Nanobody mutants against DNA-directed RNA polymerase

Target, DNA-directed RNA polymerase: MFYLIDVKEKVGVEAQKIKENIRESIEESLEATHTREENGIFLGVTEIKKVGESGDILPEKPEIYFNVEYTALFFQPVPGEILYGTVVDVAEFGPFVRIGPIDALAHISQITAEKMTYNPQQDVIASKDNKLVIQAGDMAIACVANASISKDRMRVNLTMRADGLGLLKWLSKEKAKKKAEKGEAEGKETKAAKKGK

Starting nanobody, numbered sequentially along the chain: QVQLVESGGALVQPGGSLRLSCAASGFIPSFIREWWYRQAPGKEREWVAYIRSDWDSISYEDSVKGRFTISRDDARNTVYLQMNSLKPEDTAVYYCAKLRVDLPVKRTVSWGQGTQVTVSS

Here is the predicted structure of the unmutated complex.
Amino acid sequence: MFYLIDVKEKVGVEAQKIKENIRESIEESLEATHTREENGIFLGVTEIKKVGESGDILPEKPEIYFNVEYTALFFQPVPGEILYGTVVDVAEFGPFVRIGPIDALAHISQITAEKMTYNPQQDVIASKDNKLVIQAGDMAIACVANASISKDRMRVNLTMRADGLGLLKWLSKEKAKKKAEKGEAEGKETKAAKKGK
Amino acid sequence: QVQLVESGGALVQPGGSLRLSCAASGFIPSFIREWWYRQAPGKEREWVAYIRSDWDSISYEDSVKGRFTISRDDARNTVYLQMNSLKPEDTAVYYCAKLRVDLPVKRTVSWGQGTQVTVSS
């Protein structure tokens, strides 16, 4: 999901910026040259390990190129990963779940086996009996179904149609039901053991 | 603060066309969802169309599907509603709304003041 990647590459820096702070200039240049398709979304440089003592000057180029070793933070969700996020919006096609730097979509058919319907007046997605409701602010556990990267954006599709996935409020109710049923079964077992004497 | 101003409402005959605009001014934040809704006299406000440009996701209310088109001009910070084949039942005040979500997860909806569309019989 989030990755620290050690990178060694040549980085171009405008000559006028070198006199002020070379490390800051390198960070600014790296931010401007985002590499979304190779390593996912570039989030920033966490550490500059080395900067070459001399720069390469190319004919007809205004920049000076340095050999730089740095560590960078990237975001790249992978199919099969389990993610935790907040529902920031709901729409006809499903909830949008914020998972770090992007909003991923859990298609409305990928929420539960039950039919879910968007209600634009209340701005919620709900089951027929209204026992399952999704709205902005809800916390969700979901699995990455697929991820696609284009030049300008990353789109991630989620599914919540599996055991252990869904809204935390739904999963909490399920755990409480199982605890109550286990407690009742243990109580009956205890009574039976006493009686068996 | 952002201010939203709708324009383009008018009186038209059935079958006519109008283009509504919703321009944003002031301090303009990054919006993740933009939509149109309408309110006829004595009726509840109903959504008409929305757009989420990060997903190229567009949706329409069933009664306007095929007749209305929502679009966005990022350079002008303006969202449009092209209304074709207008019917008397489309008579309403049309409002635009835009959603932003800040960190942590604070939802803020900005609303316009509305523009009147009247389709005479």

All structures and effects on binding described here are computed predictions, not measurements.

Q: Is any binding penalty predicted for I32Y/R52G in the binder?

A: Yes, a penalty, so the starting design stays. In CDR2, R52 forms salt bridges with target D89 and D103 and lies against F96, while I32 in CDR1 only grazes target V88, R98 and D103. The mutant cannot be placed reliably. Losing the arginine beside an acidic patch is a plausible cause, but the replacements are not separated here.

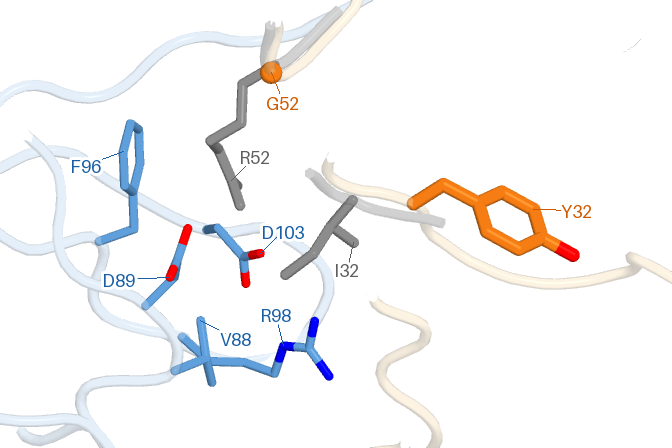
R52G and I32Y are laid onto the earlier pose near target V88, D89, F96, R98 and D103, with old side chains gray, new ones orange and target residues blue. In every panel, a dashed line is a polar contact in that particular model; some don't hold up in repeat predictions, and the text doesn't count them.

Q: How does R107N compare with the starting design?

A: It probably underperforms and is dropped. R107 in CDR3 bridges to target D89 and D123, hydrogen bonds to the V88 backbone and touches A136. The mutant's pose is uncertain, but a short, neutral asparagine presumably lacks the reach and charge for that job.

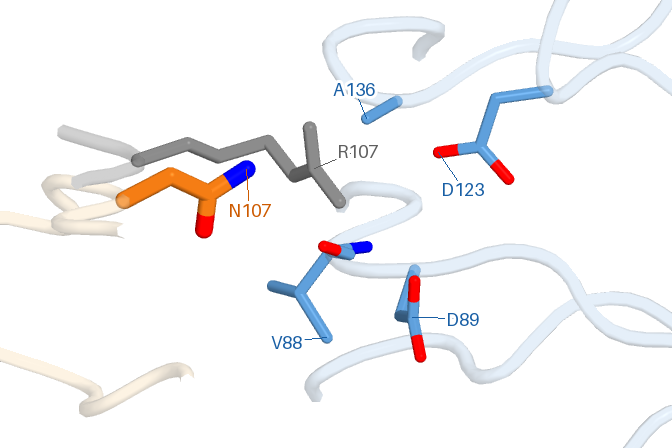
R107N is laid onto the earlier pose beside target V88, D89, D123 and A136.

Q: What does R52Y/V105P do to affinity?

A: Predicted affinity increases, making this the best design so far. Y52 gives up arginine's salt bridges but hydrogen bonds to target D89 and nestles among D89, A91, F93 and F96. In CDR3, P105 touches target T86 as valine did. Nearby, binder Y50 reaches target F93 and binder L103 reaches target R98, while the binder's W55 and S59 lose some contact. Tyrosine seems suited to this partly aromatic, partly acidic surface, though neither replacement can take sole credit. Both carry forward.

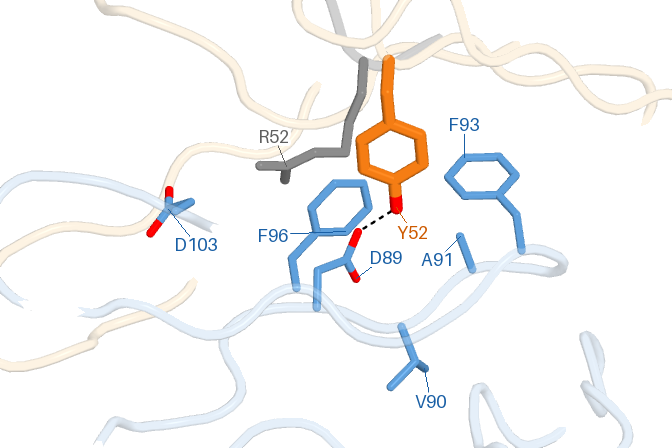
R52Y is shown with target D89, A91, F93, F96 and D103.

Q: Is binding up, down or flat after R33K?

A: Far down in the prediction, so R33 stays. This CDR1 arginine pairs with target D89 and D123 and hydrogen bonds to Y118. Lysine keeps the charge yet yields no dependable pose, suggesting that the site needs arginine's broad, flat group of hydrogen bond donors.

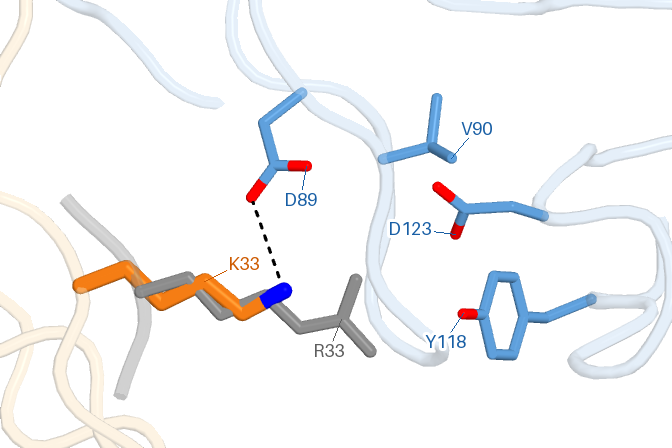
R33K is shown with target D89, V90, Y118 and D123.

Q: What is the verdict on R33K/S57I: tighter, looser or the same?

A: Much looser, as modelled, and neither is kept. S57 in CDR2 rests against target F93, but the mutant's placement is too uncertain to say what isoleucine does there. Since R33K alone already carries a large penalty, this says little about position 57.

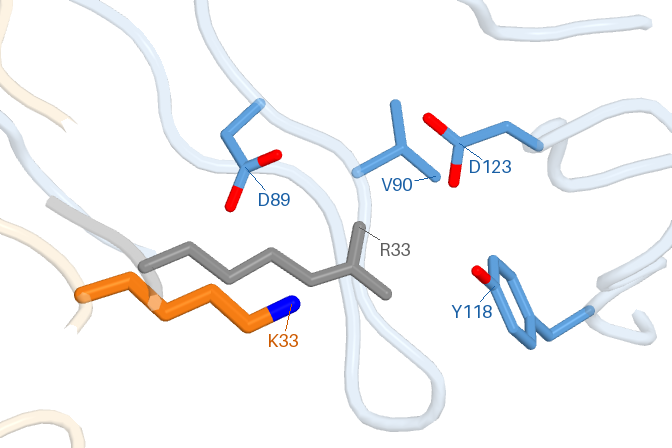
The R33K replacement of this pair appears beside target D89, V90, Y118 and D123.

Q: Does V101N carry any binding penalty?

A: Yes, a large predicted one, and valine stays. V101 in CDR3 lies against target V88 and R98, and its backbone hydrogen bonds to R98. No reliable pose emerges with asparagine. Its backbone could in principle make the same bond, so the likelier problem is a polar amide where a nonpolar side chain fits.

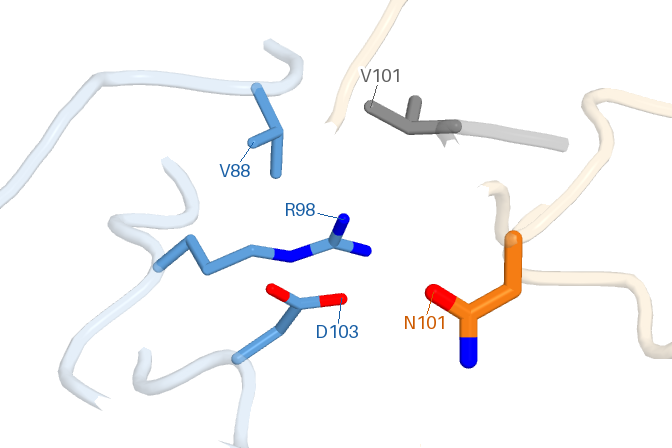
V101N is laid onto the earlier pose near target V88, R98 and D103.

Q: How does Y50N fare against the best design so far?

A: It probably underperforms by a wide margin and is set aside. Y50 in CDR2 covers target A91 and F93 and hydrogen bonds to the E92 backbone. The new contacts cannot be determined, but asparagine is likely too small to supply either the ring's surface or the hydroxyl's reach.

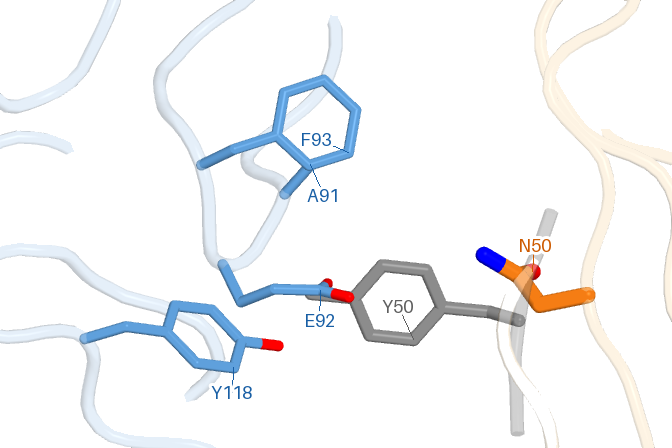
Y50N is shown with target A91, E92, F93 and Y118.

Q: What is the effect of Y52F on affinity?

A: Computed affinity decreases sharply, so Y52 stays. Phenylalanine retains the ring that meets target A91, F93 and F96 but lacks the hydroxyl that bonds to D89, and the complex no longer has a clear arrangement. Arginine and tyrosine both offer target D89 a polar partner, which appears to be important at this position.

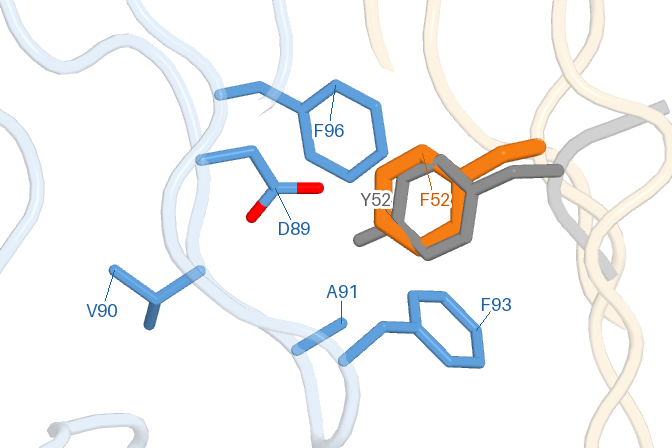
Y52F is shown with target D89, V90, A91, F93 and F96.

Q: Does binding go up, down or stay flat with I32P?

A: Down, by prediction, and isoleucine is retained. I32 only brushes target V88, R98 and D103, and proline makes no lasting contact. Such light contacts hardly explain the drop; proline may instead alter CDR1 next to the binder's R33.

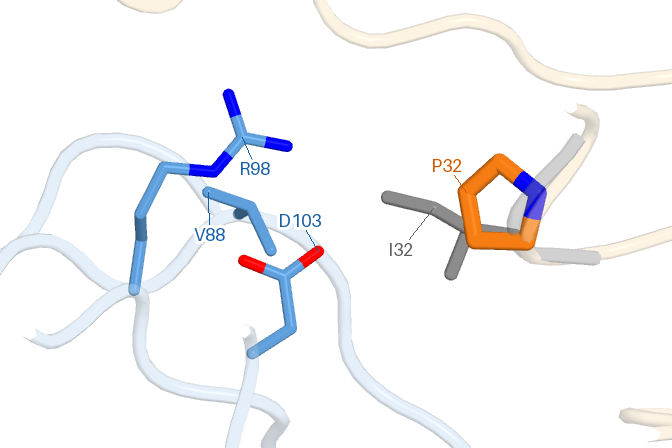
I32P is shown with target V88, R98 and D103.

Q: Is binding tighter, looser or the same with S53G/D56E?

A: Predicted to be looser, so both are dropped. In CDR2, S53 skims target R153 and D56 forms a salt bridge with target R155; neither new residue holds a steady contact. The longer glutamate may misplace the charge, or glycine may slacken the loop, and this mutant cannot distinguish the two.

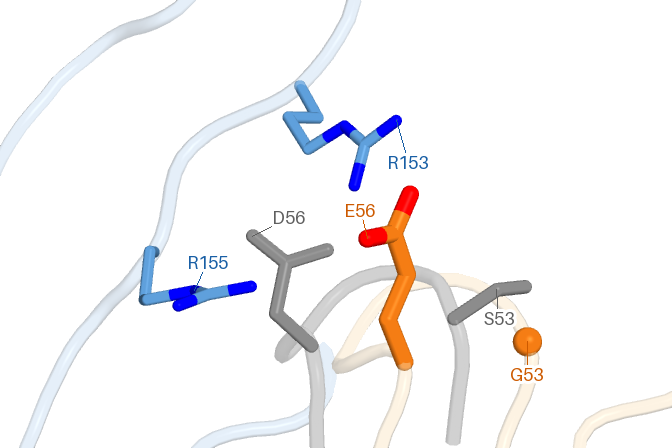
D56E and S53G are shown with target R153 and R155.

Q: Any binding penalty from S53P?

A: None; it is a predicted bonus, and this becomes the best design so far. Proline, like serine, scarcely reaches target R153. The gains lie elsewhere: binder Y52 hydrogen bonds to the target's V90 backbone, and binder W55 and S59 meet target N157 and E92, respectively. Proline restricts the backbone and may hold CDR2 in a shape that suits its neighbors.

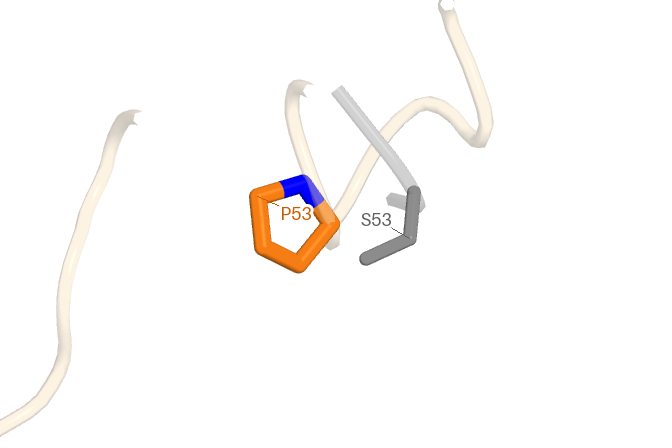
S53P is shown with no target residue close enough to be drawn.

Q: How does S57L measure up to the best design so far?

A: It probably outperforms it and is carried forward. Leucine contacts target F93 as serine did, and its larger nonpolar surface plausibly suits that ring better. The gain comes even though binder R33 loses its salt bridge to target D123, framework W47 leaves target P120, and binder Y50 loses its bond to the target's E92 backbone.

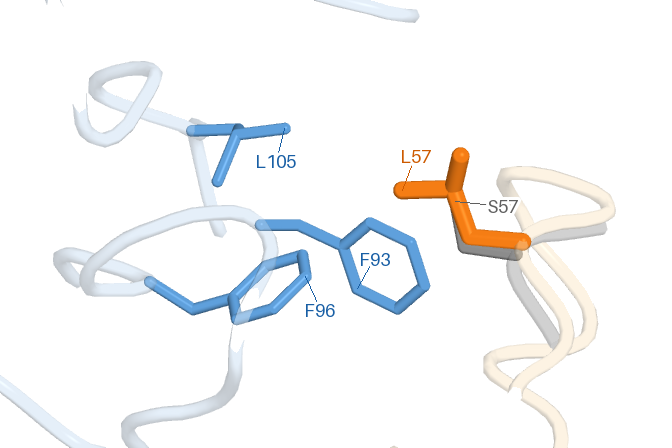
S57L is shown with target F93, F96 and L105.

Q: How does L57Y affect affinity?

A: Modelled affinity decreases greatly, and L57 stays. Tyrosine still touches target F93 and even adds L105, so the contacts alone do not explain the loss. A rigid, bulky ring may fit this spot less comfortably than leucine.

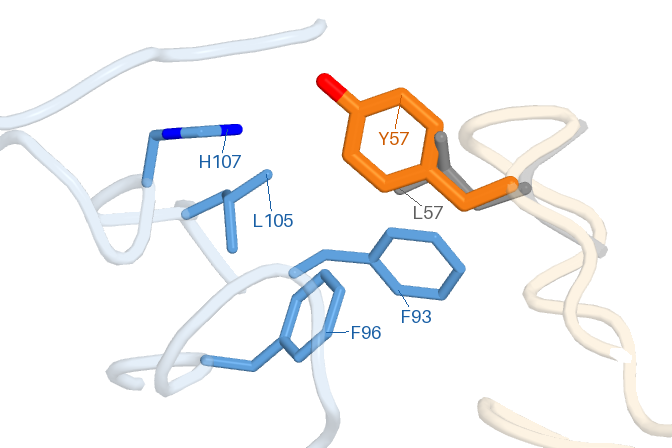
L57Y is shown with target F93, F96, L105 and H107.

Q: Up, down or flat: binding after S59N/P105T?

A: About flat in the prediction, so the pair is not adopted. N59 in CDR2 preserves serine's hydrogen bond to target E92 and adds contact with F93. T105 sits against target T86 just as proline does. Both positions seem tolerant, although opposing effects could be cancelling.

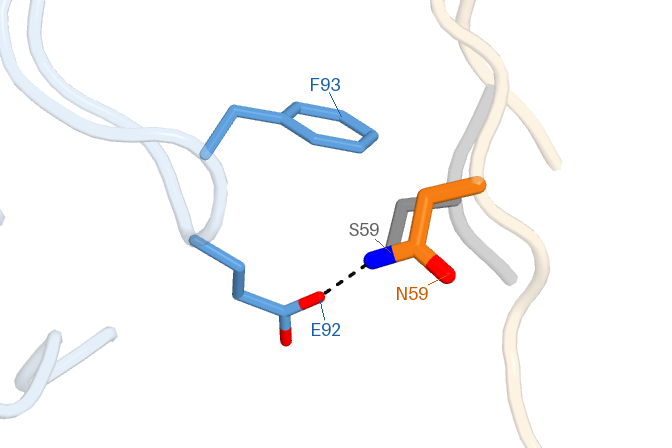
S59N is shown with target E92 and F93.

Q: What is the verdict on L57W: tighter, looser or the same?

A: Far looser, as computed, and leucine again stays. Tryptophan keeps the contact with target F93, but binder Y50 loses its own hold on that ring. Together with the tyrosine result, this suggests that large aromatics at position 57 disturb the fit around target F93.

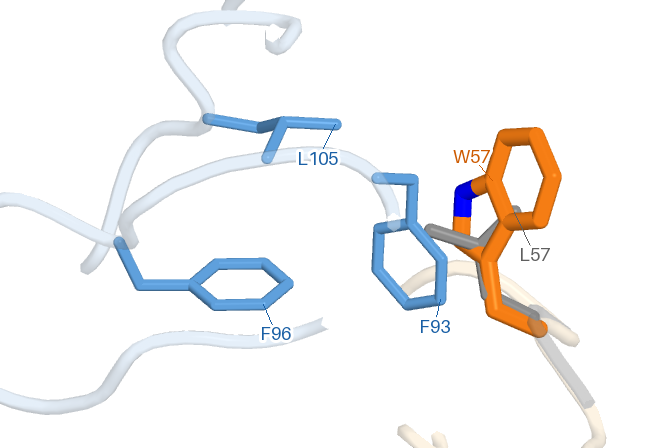
L57W is shown with target F93, F96 and L105.

Q: Is there a binding penalty from I58P?

A: None is predicted, and no bonus either, so I58 stays. Either residue at this CDR2 position makes only glancing contact with target F93. Binder D56 loses its salt bridges to target R153 and R155, while the binder's framework D74 gains one to R153, perhaps offsetting the loss.

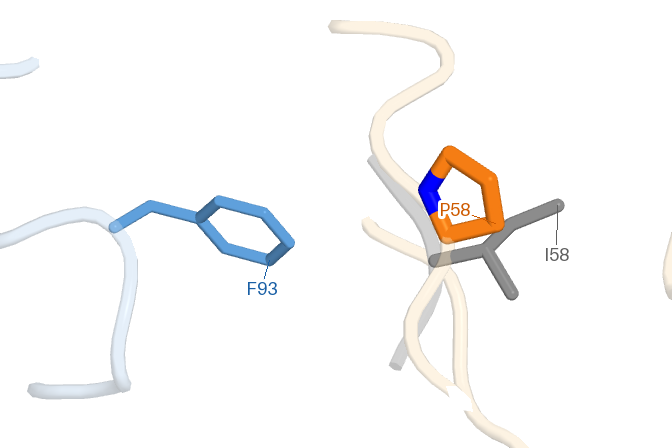
I58P is shown with target F93.

Q: How does D54Y compare with the best design so far?

A: It probably matches it and is not kept. Both residues at this CDR2 position hydrogen bond through their backbone to target R155. Tyrosine also leans on target R153 and M154 and bonds to the M154 backbone, while binder D74 pairs with target R153. These additions bring no evident benefit, for reasons the contacts do not reveal.

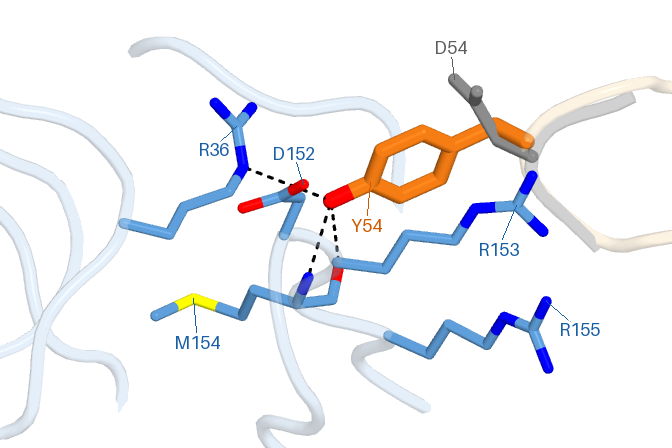
D54Y is shown with target R36, D152, R153, M154 and R155.

Q: Which design is best overall?

A: The one carrying R52Y/S53P/S57L/V105P, which is predicted to bind far better than the start and has a confidently modelled interface.

Its sequence is: QVQLVESGGALVQPGGSLRLSCAASGFIPSFIREWWYRQAPGKEREWVAYIYPDWDLISYEDSVKGRFTISRDDARNTVYLQMNSLKPEDTAVYYCAKLRVDLPPKRTVSWGQGTQVTVSS

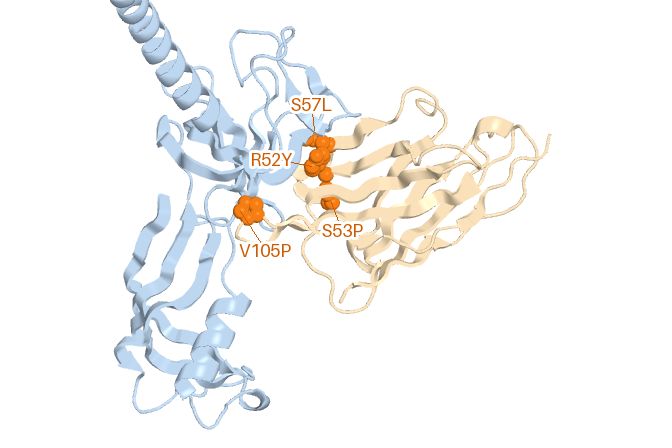
The whole final complex is shown with the target pale blue, the binder pale orange and the side chains that differ from the start as orange spheres.

Q: What does this target want from a binder?

A: The predictions favor surrounding target D89 with polar partners: arginines at binder positions 33 and 107, which also bond to the neighboring target backbone, and a tyrosine at 52, complete with its hydroxyl. They also favor covering the nonpolar surface nearby, with binder Y50 and L57 on target F93, binder W55 across target F96, A104 and L105, and binder V101 against target V88. W55 is never replaced, so its role rests on contacts alone.

In CDR2, proline is favored at 53, probably for loop shape. Binder D56 complements target R153 and R155, though its salt bridges can be lost without a clear cost when binder D74 gains one. Binder positions 54, 58, 59 and 105 appear to accept the alternatives tried.

The predictions argue against lysine at binder position 33, phenylalanine at 52, asparagine at 50, 101 or 107, proline at 32, and tyrosine or tryptophan at 57. Keeping a charge or a ring is not always enough, and added contacts do not by themselves improve predicted binding.